Q: The target is the non-catalytic gamma 3b subunit of AMP-activated protein kinase, or a domain of it: MIPKPRFLQRRINEVAIGTFREIATVQESASVYDALTMFVERRVSALPVVDDKGKVVALYSRFDVINLAAQKNYNNLNMTMREAVSSRACCMEGVLKCYPHETLETVIDRIAKAEVHRLVLVDRDDVVRGIVSLSDLLQALVLTPAGIDALENTSE

The starting design is a 66-residue minibinder: DLIELFNLAKEGEKLEKEIIYILEAAKYYEYFSPKEKKEFYKKMKSLDRKYLKVNDKINDKLKELQ

The predicted pose of the binder on its target:
Amino acid sequence: MIPKPRFLQRRINEVAIGTFREIATVQESASVYDALTMFVERRVSALPVVDDKGKVVALYSRFDVINLAAQKNYNNLNMTMREAVSSRACCMEGVLKCYPHETLETVIDRIAKAEVHRLVLVDRDDVVRGIVSLSDLLQALVLTPAGIDALENTSE
Amino acid sequence: DLIELFNLAKEGEKLEKEIIYILEAAKYYEYFSPKEKKEFYKKMKSLDRKYLKVNDKINDKLKELQ
Repeated sequence: MIPKPRFLQRRINEVAIGTFREIATVQESASVYDALTMFVERRVSALPVVDDKGKVVALYSRFDVINLAAQKNYNNLNMTMREAVSSRACCMEGVLKCYPHETLETVIDRIAKAEVHRLVLVDRDDVVRGIVSLSDLLQALVLTPAGIDALENTSE
Repeated sequence: DLIELFNLAKEGEKLEKEIIYILEAAKYYEYFSPKEKKEFYKKMKSLDRKYLKVNDKINDKLKELQ
């Protein structure tokens, strides 16, 4: 059995990776323009689309906005999130989720297999609790001394 | 405008693939030589900086759609 890094074996709820406070989300009834505003103001690359209970129903990305803008002149920005998600043609990515008890290794494997760029952290009722992105994972390894050092199977 | 935005998005996509690859490789970090570990860390830092720059450029261009 090959030893694995301690950091990658830690669970999501045990590390401070991702955005867990003031999570940027949009309602199904929100417009594409609202999402665009949030991308710009919050400087996020994707937004969970949620229902009235806060349950994730889709993921809307900056790439989705760019593609929509390329199709038509400007009225597309008035579409609701529900309409915009339903009308996506060739860039269909289902929302992939992760749970607080899952390890960072599991999350990385899921991202790599699905070729997605983030997972939505949800509770048992699919209510959004956070987002874990490629940038979050990479920064966790490079910005903390314990990150990269924890990749080794050694005592701290 | 949209052409530039698409090109930036494609650049971001290439970096994302590189980031996925390096995150998977991190599983095997303990088997790297000391030199390989040093270069691996430098590569992660370089990818982080490049990805942040691309994302900032995309964000600045998105304002033009408003």

Where do they meet?

A: The binder's two helices lie across a largely helical surface. It includes one hydrophobic patch around target Leu36, Phe39, Val40 and Ile66, and another around target Leu134, Leu138 and Val142, with Arg43, Arg62 and His117 offering polar partners. All structures and binding outcomes here are computed, not measured.

Q: With that design as the template, what do Glu16 to Gln, Tyr29 to Ser and Leu47 to Ile do?

A: Together they give a predicted loss. Gln16 keeps the hydrogen bond to target His117 but leaves Leu134. Ser29 trades the ring's contacts with target Ile148, Leu151 and Glu152 for a backbone hydrogen bond, and Ile47 makes no lasting contact. The binder also shifts, so the cause is hard to place.

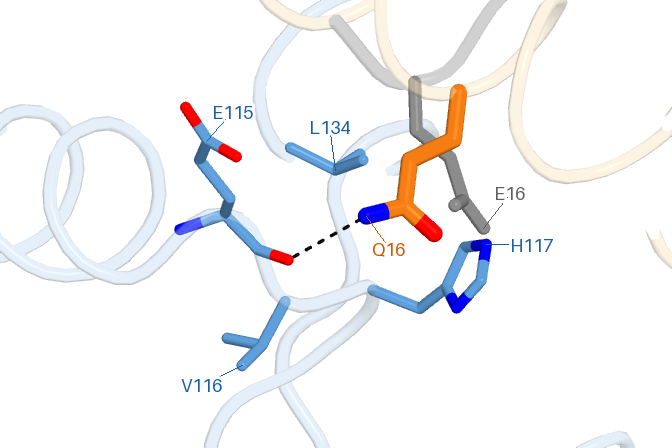
Glu16 to Gln near target His117 and Leu134, with the old side chain gray, the new one orange and target residues blue. Here and below, any dashes link polar atoms that lie close in one sampled model; the description keeps to bonds found in a majority of the models.

Q: What about Phe6 to Thr, Tyr41 to Glu and Leu62 to Tyr?

A: The predicted loss is large. Thr6 only grazes target Ile66, Glu41 loses the hold on target Val142, and Tyr62 abandons target Leu36, Phe39, Val40 and Ile66. Each change gives up hydrophobic contact, so all may contribute.

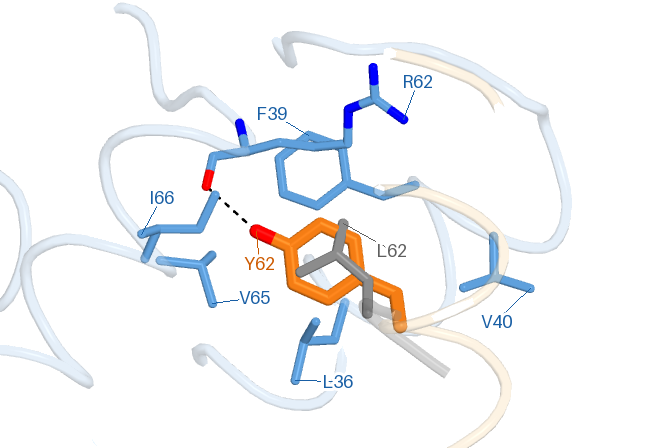
Leu62 to Tyr near target Leu36, Phe39 and Val40.

Q: And Leu62 to Met alone?

A: Predicted binding is about level. Methionine retains most of leucine's neighbors, exchanging target Val40 for Val65. A flexible hydrophobic chain of similar size seems to serve equally well.

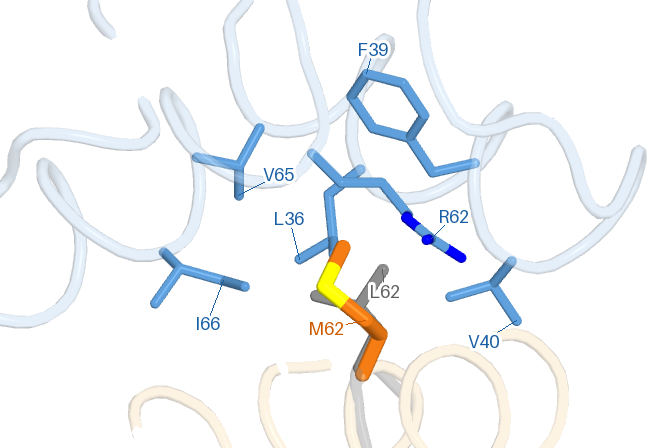
Leu62 to Met among target Phe39, Val40, Val65 and Ile66.

Q: How does a variant with Ala26 to Ser, Leu52 to Val and Leu62 to Ala fare?

A: It takes a large predicted loss. Positions 26 and 52 only skim the target before and after, whereas Ala62 no longer fills the patch around target Phe39. That vacancy is the likeliest cause, though it isn't tested alone.

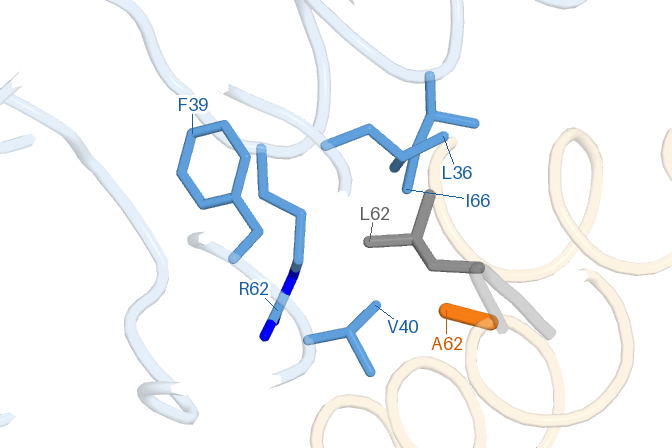
Leu62 to Ala near target Leu36, Phe39 and Ile66.

Q: What happens with Ile19 to Gln?

A: A predicted loss follows. Isoleucine rests against target Leu134 and Leu138. Glutamine lets go of Leu138 and bonds to target His117, while binder Glu16 loses its own bond there and the binder shifts. A polar amide probably suits these leucines poorly.

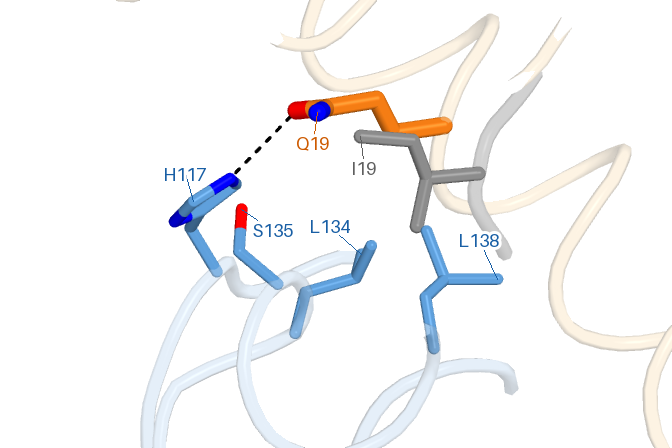
Ile19 to Gln beside target His117, Leu134 and Leu138.

Q: And Tyr41 to Ile, Asp48 to Ile and Asp56 to Trp?

A: The prediction hardly moves. Asp48 meets target Leu138 and bonds to Gln139; Ile48 drops the bond but spreads to Ser135, Val142 and Leu143. Meanwhile position 41 releases target Val142, and position 56 loses its salt bridge to target Arg43. These effects may cancel.

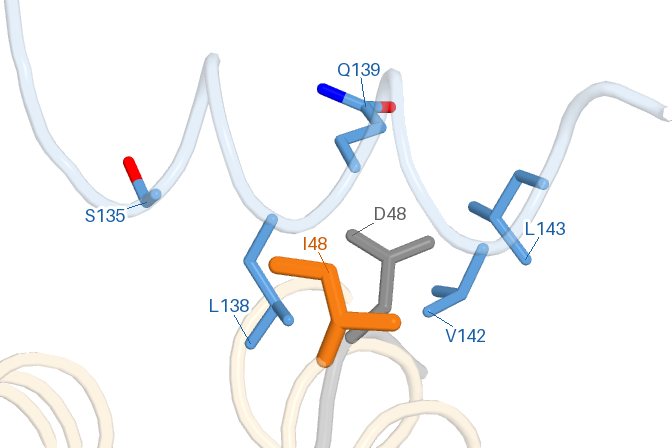
Asp48 to Ile near target Leu138, Gln139 and Val142.

Q: Does Lys45 to Val matter?

A: It brings no clear predicted gain or loss. Lysine's long chain lies against target Val142, which valine scarcely reaches, so that contact appears dispensable.

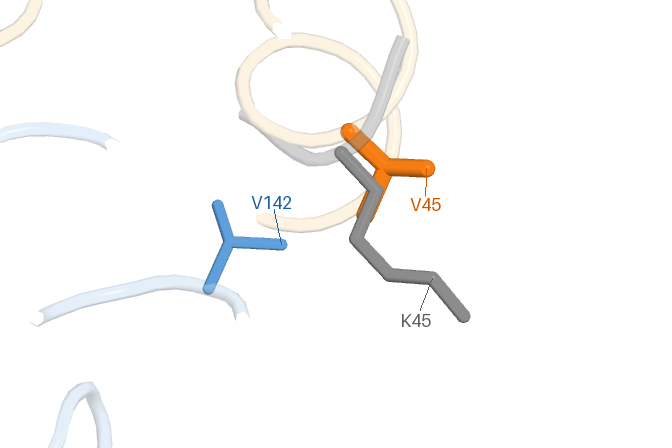
Lys45 to Val beside target Val142.

Q: What about Asn59 to Met?

A: That single change brings a large predicted loss. The side chain moves from target Arg43 to Ser45, and binder Asn55 and Leu62 each lose an interaction with target Arg62. A chain with no hydrogen-bond donor may sit badly in this polar corner and unsettle its neighbors.

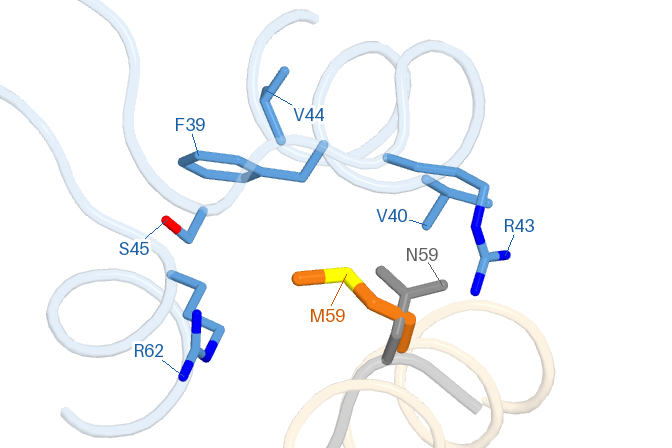
Asn59 to Met near target Arg43, Ser45 and Arg62.

Q: And Lys63 to Gln?

A: The result is a predicted loss. Both side chains touch target Val40, and glutamine removes a positive charge near target Arg43, which would ordinarily help. Binder Leu2, Tyr29 and Leu65 lose contacts, but the local chemistry doesn't explain the outcome.

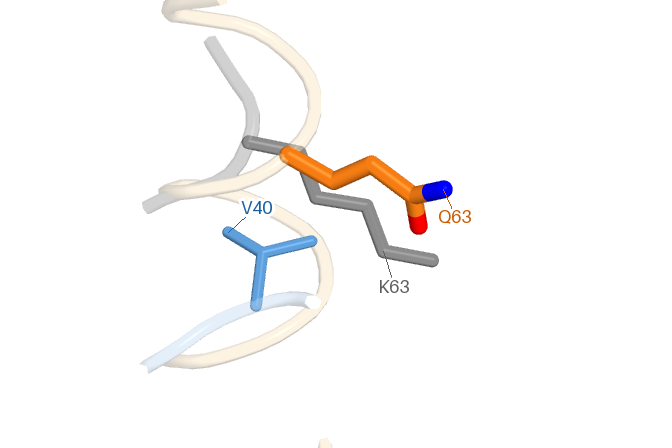
Lys63 to Gln beside target Val40.

Q: What does Ile20 to Met do?

A: It yields a predicted gain, and this variant becomes the template. Methionine stays against target Ala112 and Leu134 while leaving Ile111. Elsewhere, binder Phe6 and Glu13 reach target Phe63, and binder Glu16 forms a salt bridge with target Arg118. The unbranched chain may let the helix settle better, though its own contacts don't show why.

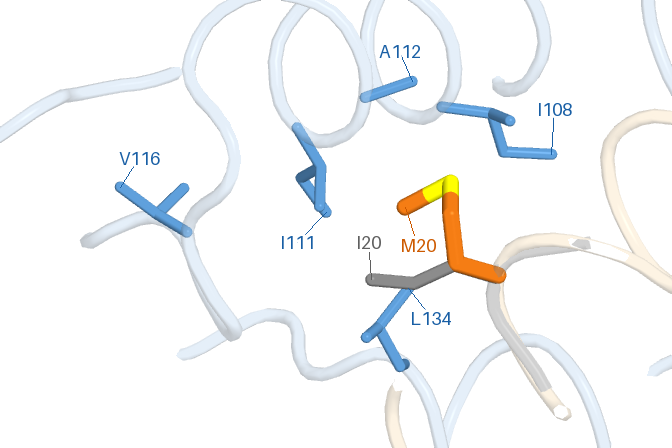
Ile20 to Met among target Ile111, Ala112 and Leu134.

Q: With Met20 in place, what about Leu65 to Thr?

A: Predicted binding is essentially unchanged. Threonine gives up leucine's contacts with target Leu36 and Ala69, suggesting that this position at the helix's end carries little weight.

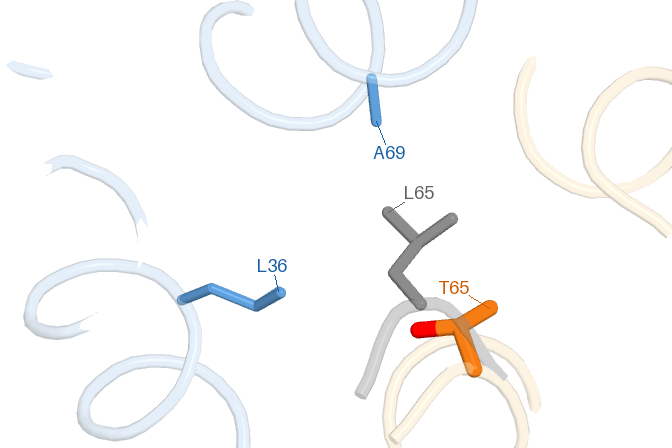
Leu65 to Thr near target Leu36 and Ala69.

Q: And Leu23 to Trp?

A: Here the predicted loss is large. Tryptophan keeps target Ile108, Leu134 and Leu137, adds Phe7 and Leu141, and bonds to the backbone of Leu134. However, binder Tyr41, Leu47 and Leu65 all lose interactions. The bulky ring may prop the second helix away from the target.

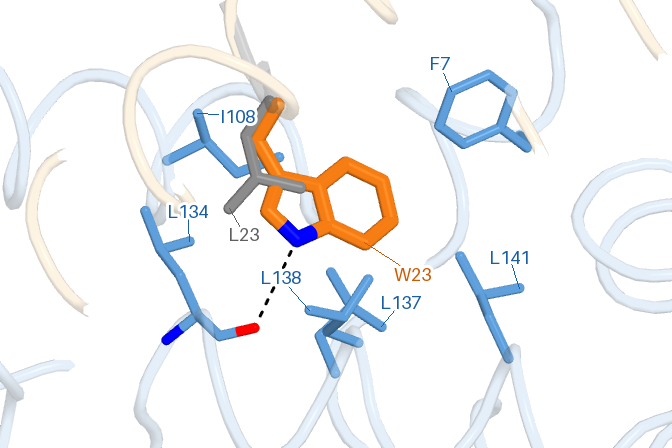
Leu23 to Trp among target Phe7, Ile108, Leu134 and Leu137.

Q: How do Leu5 to Tyr, Asp56 to Gln and Ile58 to Leu turn out?

A: They produce a large predicted loss. Positions 5 and 58 keep their partners, target Ile66 and Arg62. Gln56 cannot make the salt bridge to target Arg43, and binder Phe6 and Ala9 slip off target Phe63. An earlier variant loses that bridge without net cost, so it may not be the explanation.

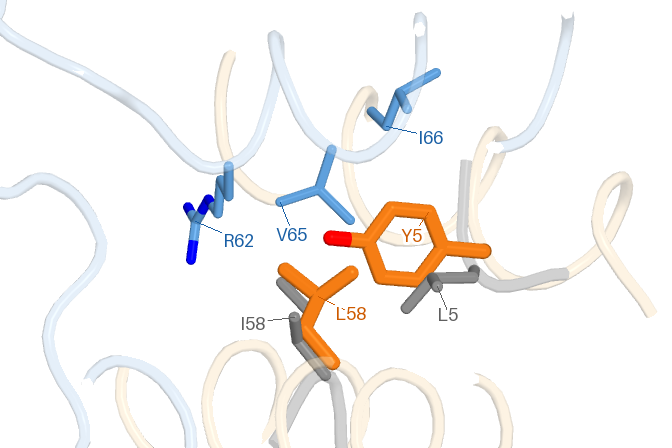
Leu5 to Tyr and Ile58 to Leu near target Arg62, Val65 and Ile66.

Q: What about Leu2 to Val, Phe6 to Ser and Asn59 to Trp?

A: The variant is predicted to bind about as well as the template. Position 2 moves from target Ala69 to Ala70, and Ser6 loses target Phe63. Trp59 keeps target Arg43 and hydrogen-bonds to the backbone of Val44. Unlike methionine, it has a donor, which may be why it is tolerated.

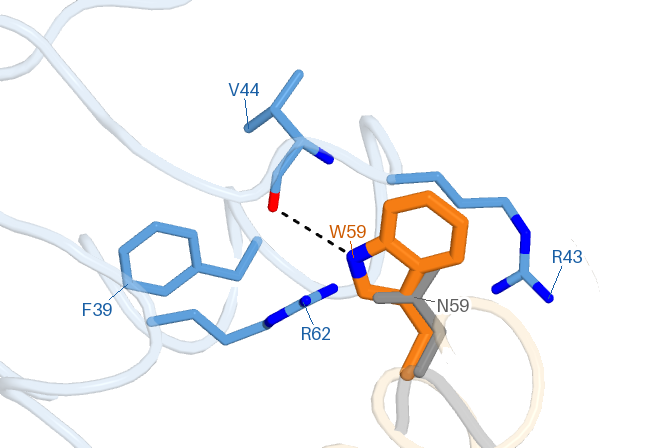
Asn59 to Trp beside target Arg43 and Val44.

Q: And Glu30 to Asn, Asp48 to Leu and Asn59 to Gln?

A: A predicted gain makes this variant the template, with all three changes kept. Asn30 turns a simple contact with target Pro3 into a backbone hydrogen bond. Leu48 extends from target Leu138 to Gln139 and Val142, a largely nonpolar surface that should suit it better than aspartate. Gln59, one carbon longer than asparagine, stays by target Arg43 and bonds to Arg62 and the backbone of Phe39. Any of them could account for the gain.

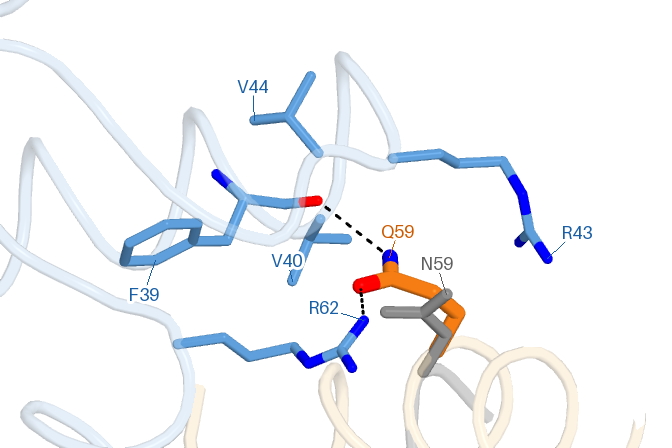
Asn59 to Gln among target Phe39, Arg43 and Arg62.

Q: From there, what do Glu16 to Val, Gln59 to Met and Leu62 to Trp do?

A: The combination gives a large predicted loss. Val16 forfeits the hydrogen bond to target His117 and the salt bridge to Arg118, and Met59 loses glutamine's hydrogen bonds. Trp62 keeps leucine's partners but may crowd binder Leu65, which leaves target Leu36 and Ile66. Methionine at 59 is suspect, given its earlier result alone.

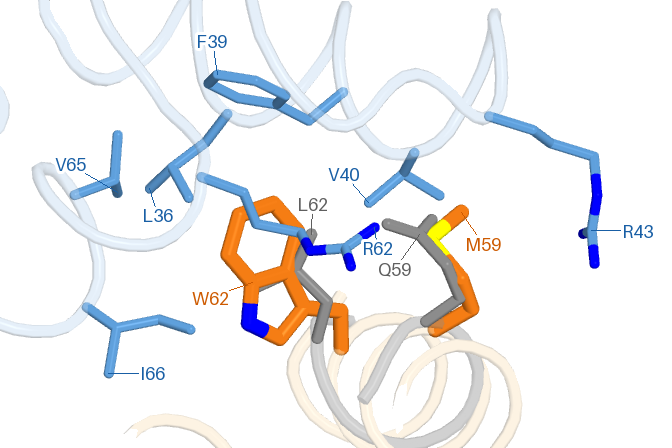
Leu62 to Trp and Gln59 to Met near target Phe39, Arg43, Arg62 and Ile66.

Q: Which design is best overall?

A: The one carrying Ile20 to Met, Glu30 to Asn, Asp48 to Leu and Asn59 to Gln, a predicted gain over the start: DLIELFNLAKEGEKLEKEIMYILEAAKYYNYFSPKEKKEFYKKMKSLLRKYLKVNDKIQDKLKELQ

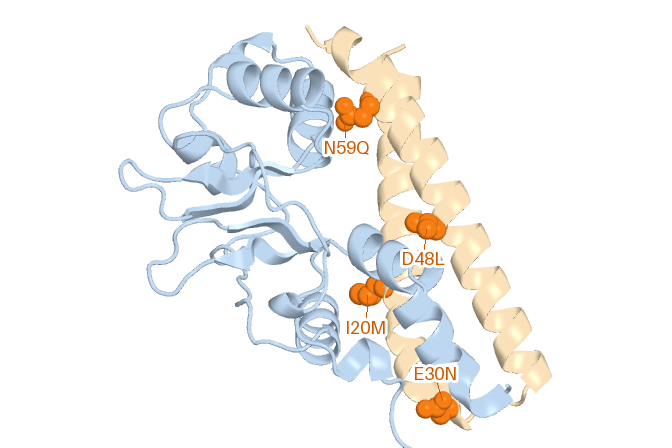
The whole final complex, with the target pale blue, the binder pale orange and side chains that differ from the start as orange spheres.

Q: What does this target want from a binder?

A: The predictions favor medium-sized hydrophobic side chains on both patches. That means binder Leu62, or methionine, against target Phe39 and Ile66, and binder Ile19, Met20 and Leu23 around target Leu134. Leucine at 48 also appears welcome by target Leu138 and Val142.

Between the patches, they favor polar partners: binder Gln59 for target Arg62 and the Phe39 backbone, and binder Glu16 for target His117 and Arg118. Support for Glu16, Leu48 and Gln59 comes from combined changes, so it is less certain. Binder positions 45 and 65 look tolerant.

The predictions argue against glutamine at 19 or 63, tryptophan at 23 and methionine at 59. Alanine and aromatic rings at 62 also look risky, though they appear only alongside other changes. Extra contacts at one residue seem of little use when its neighbors lose their hold.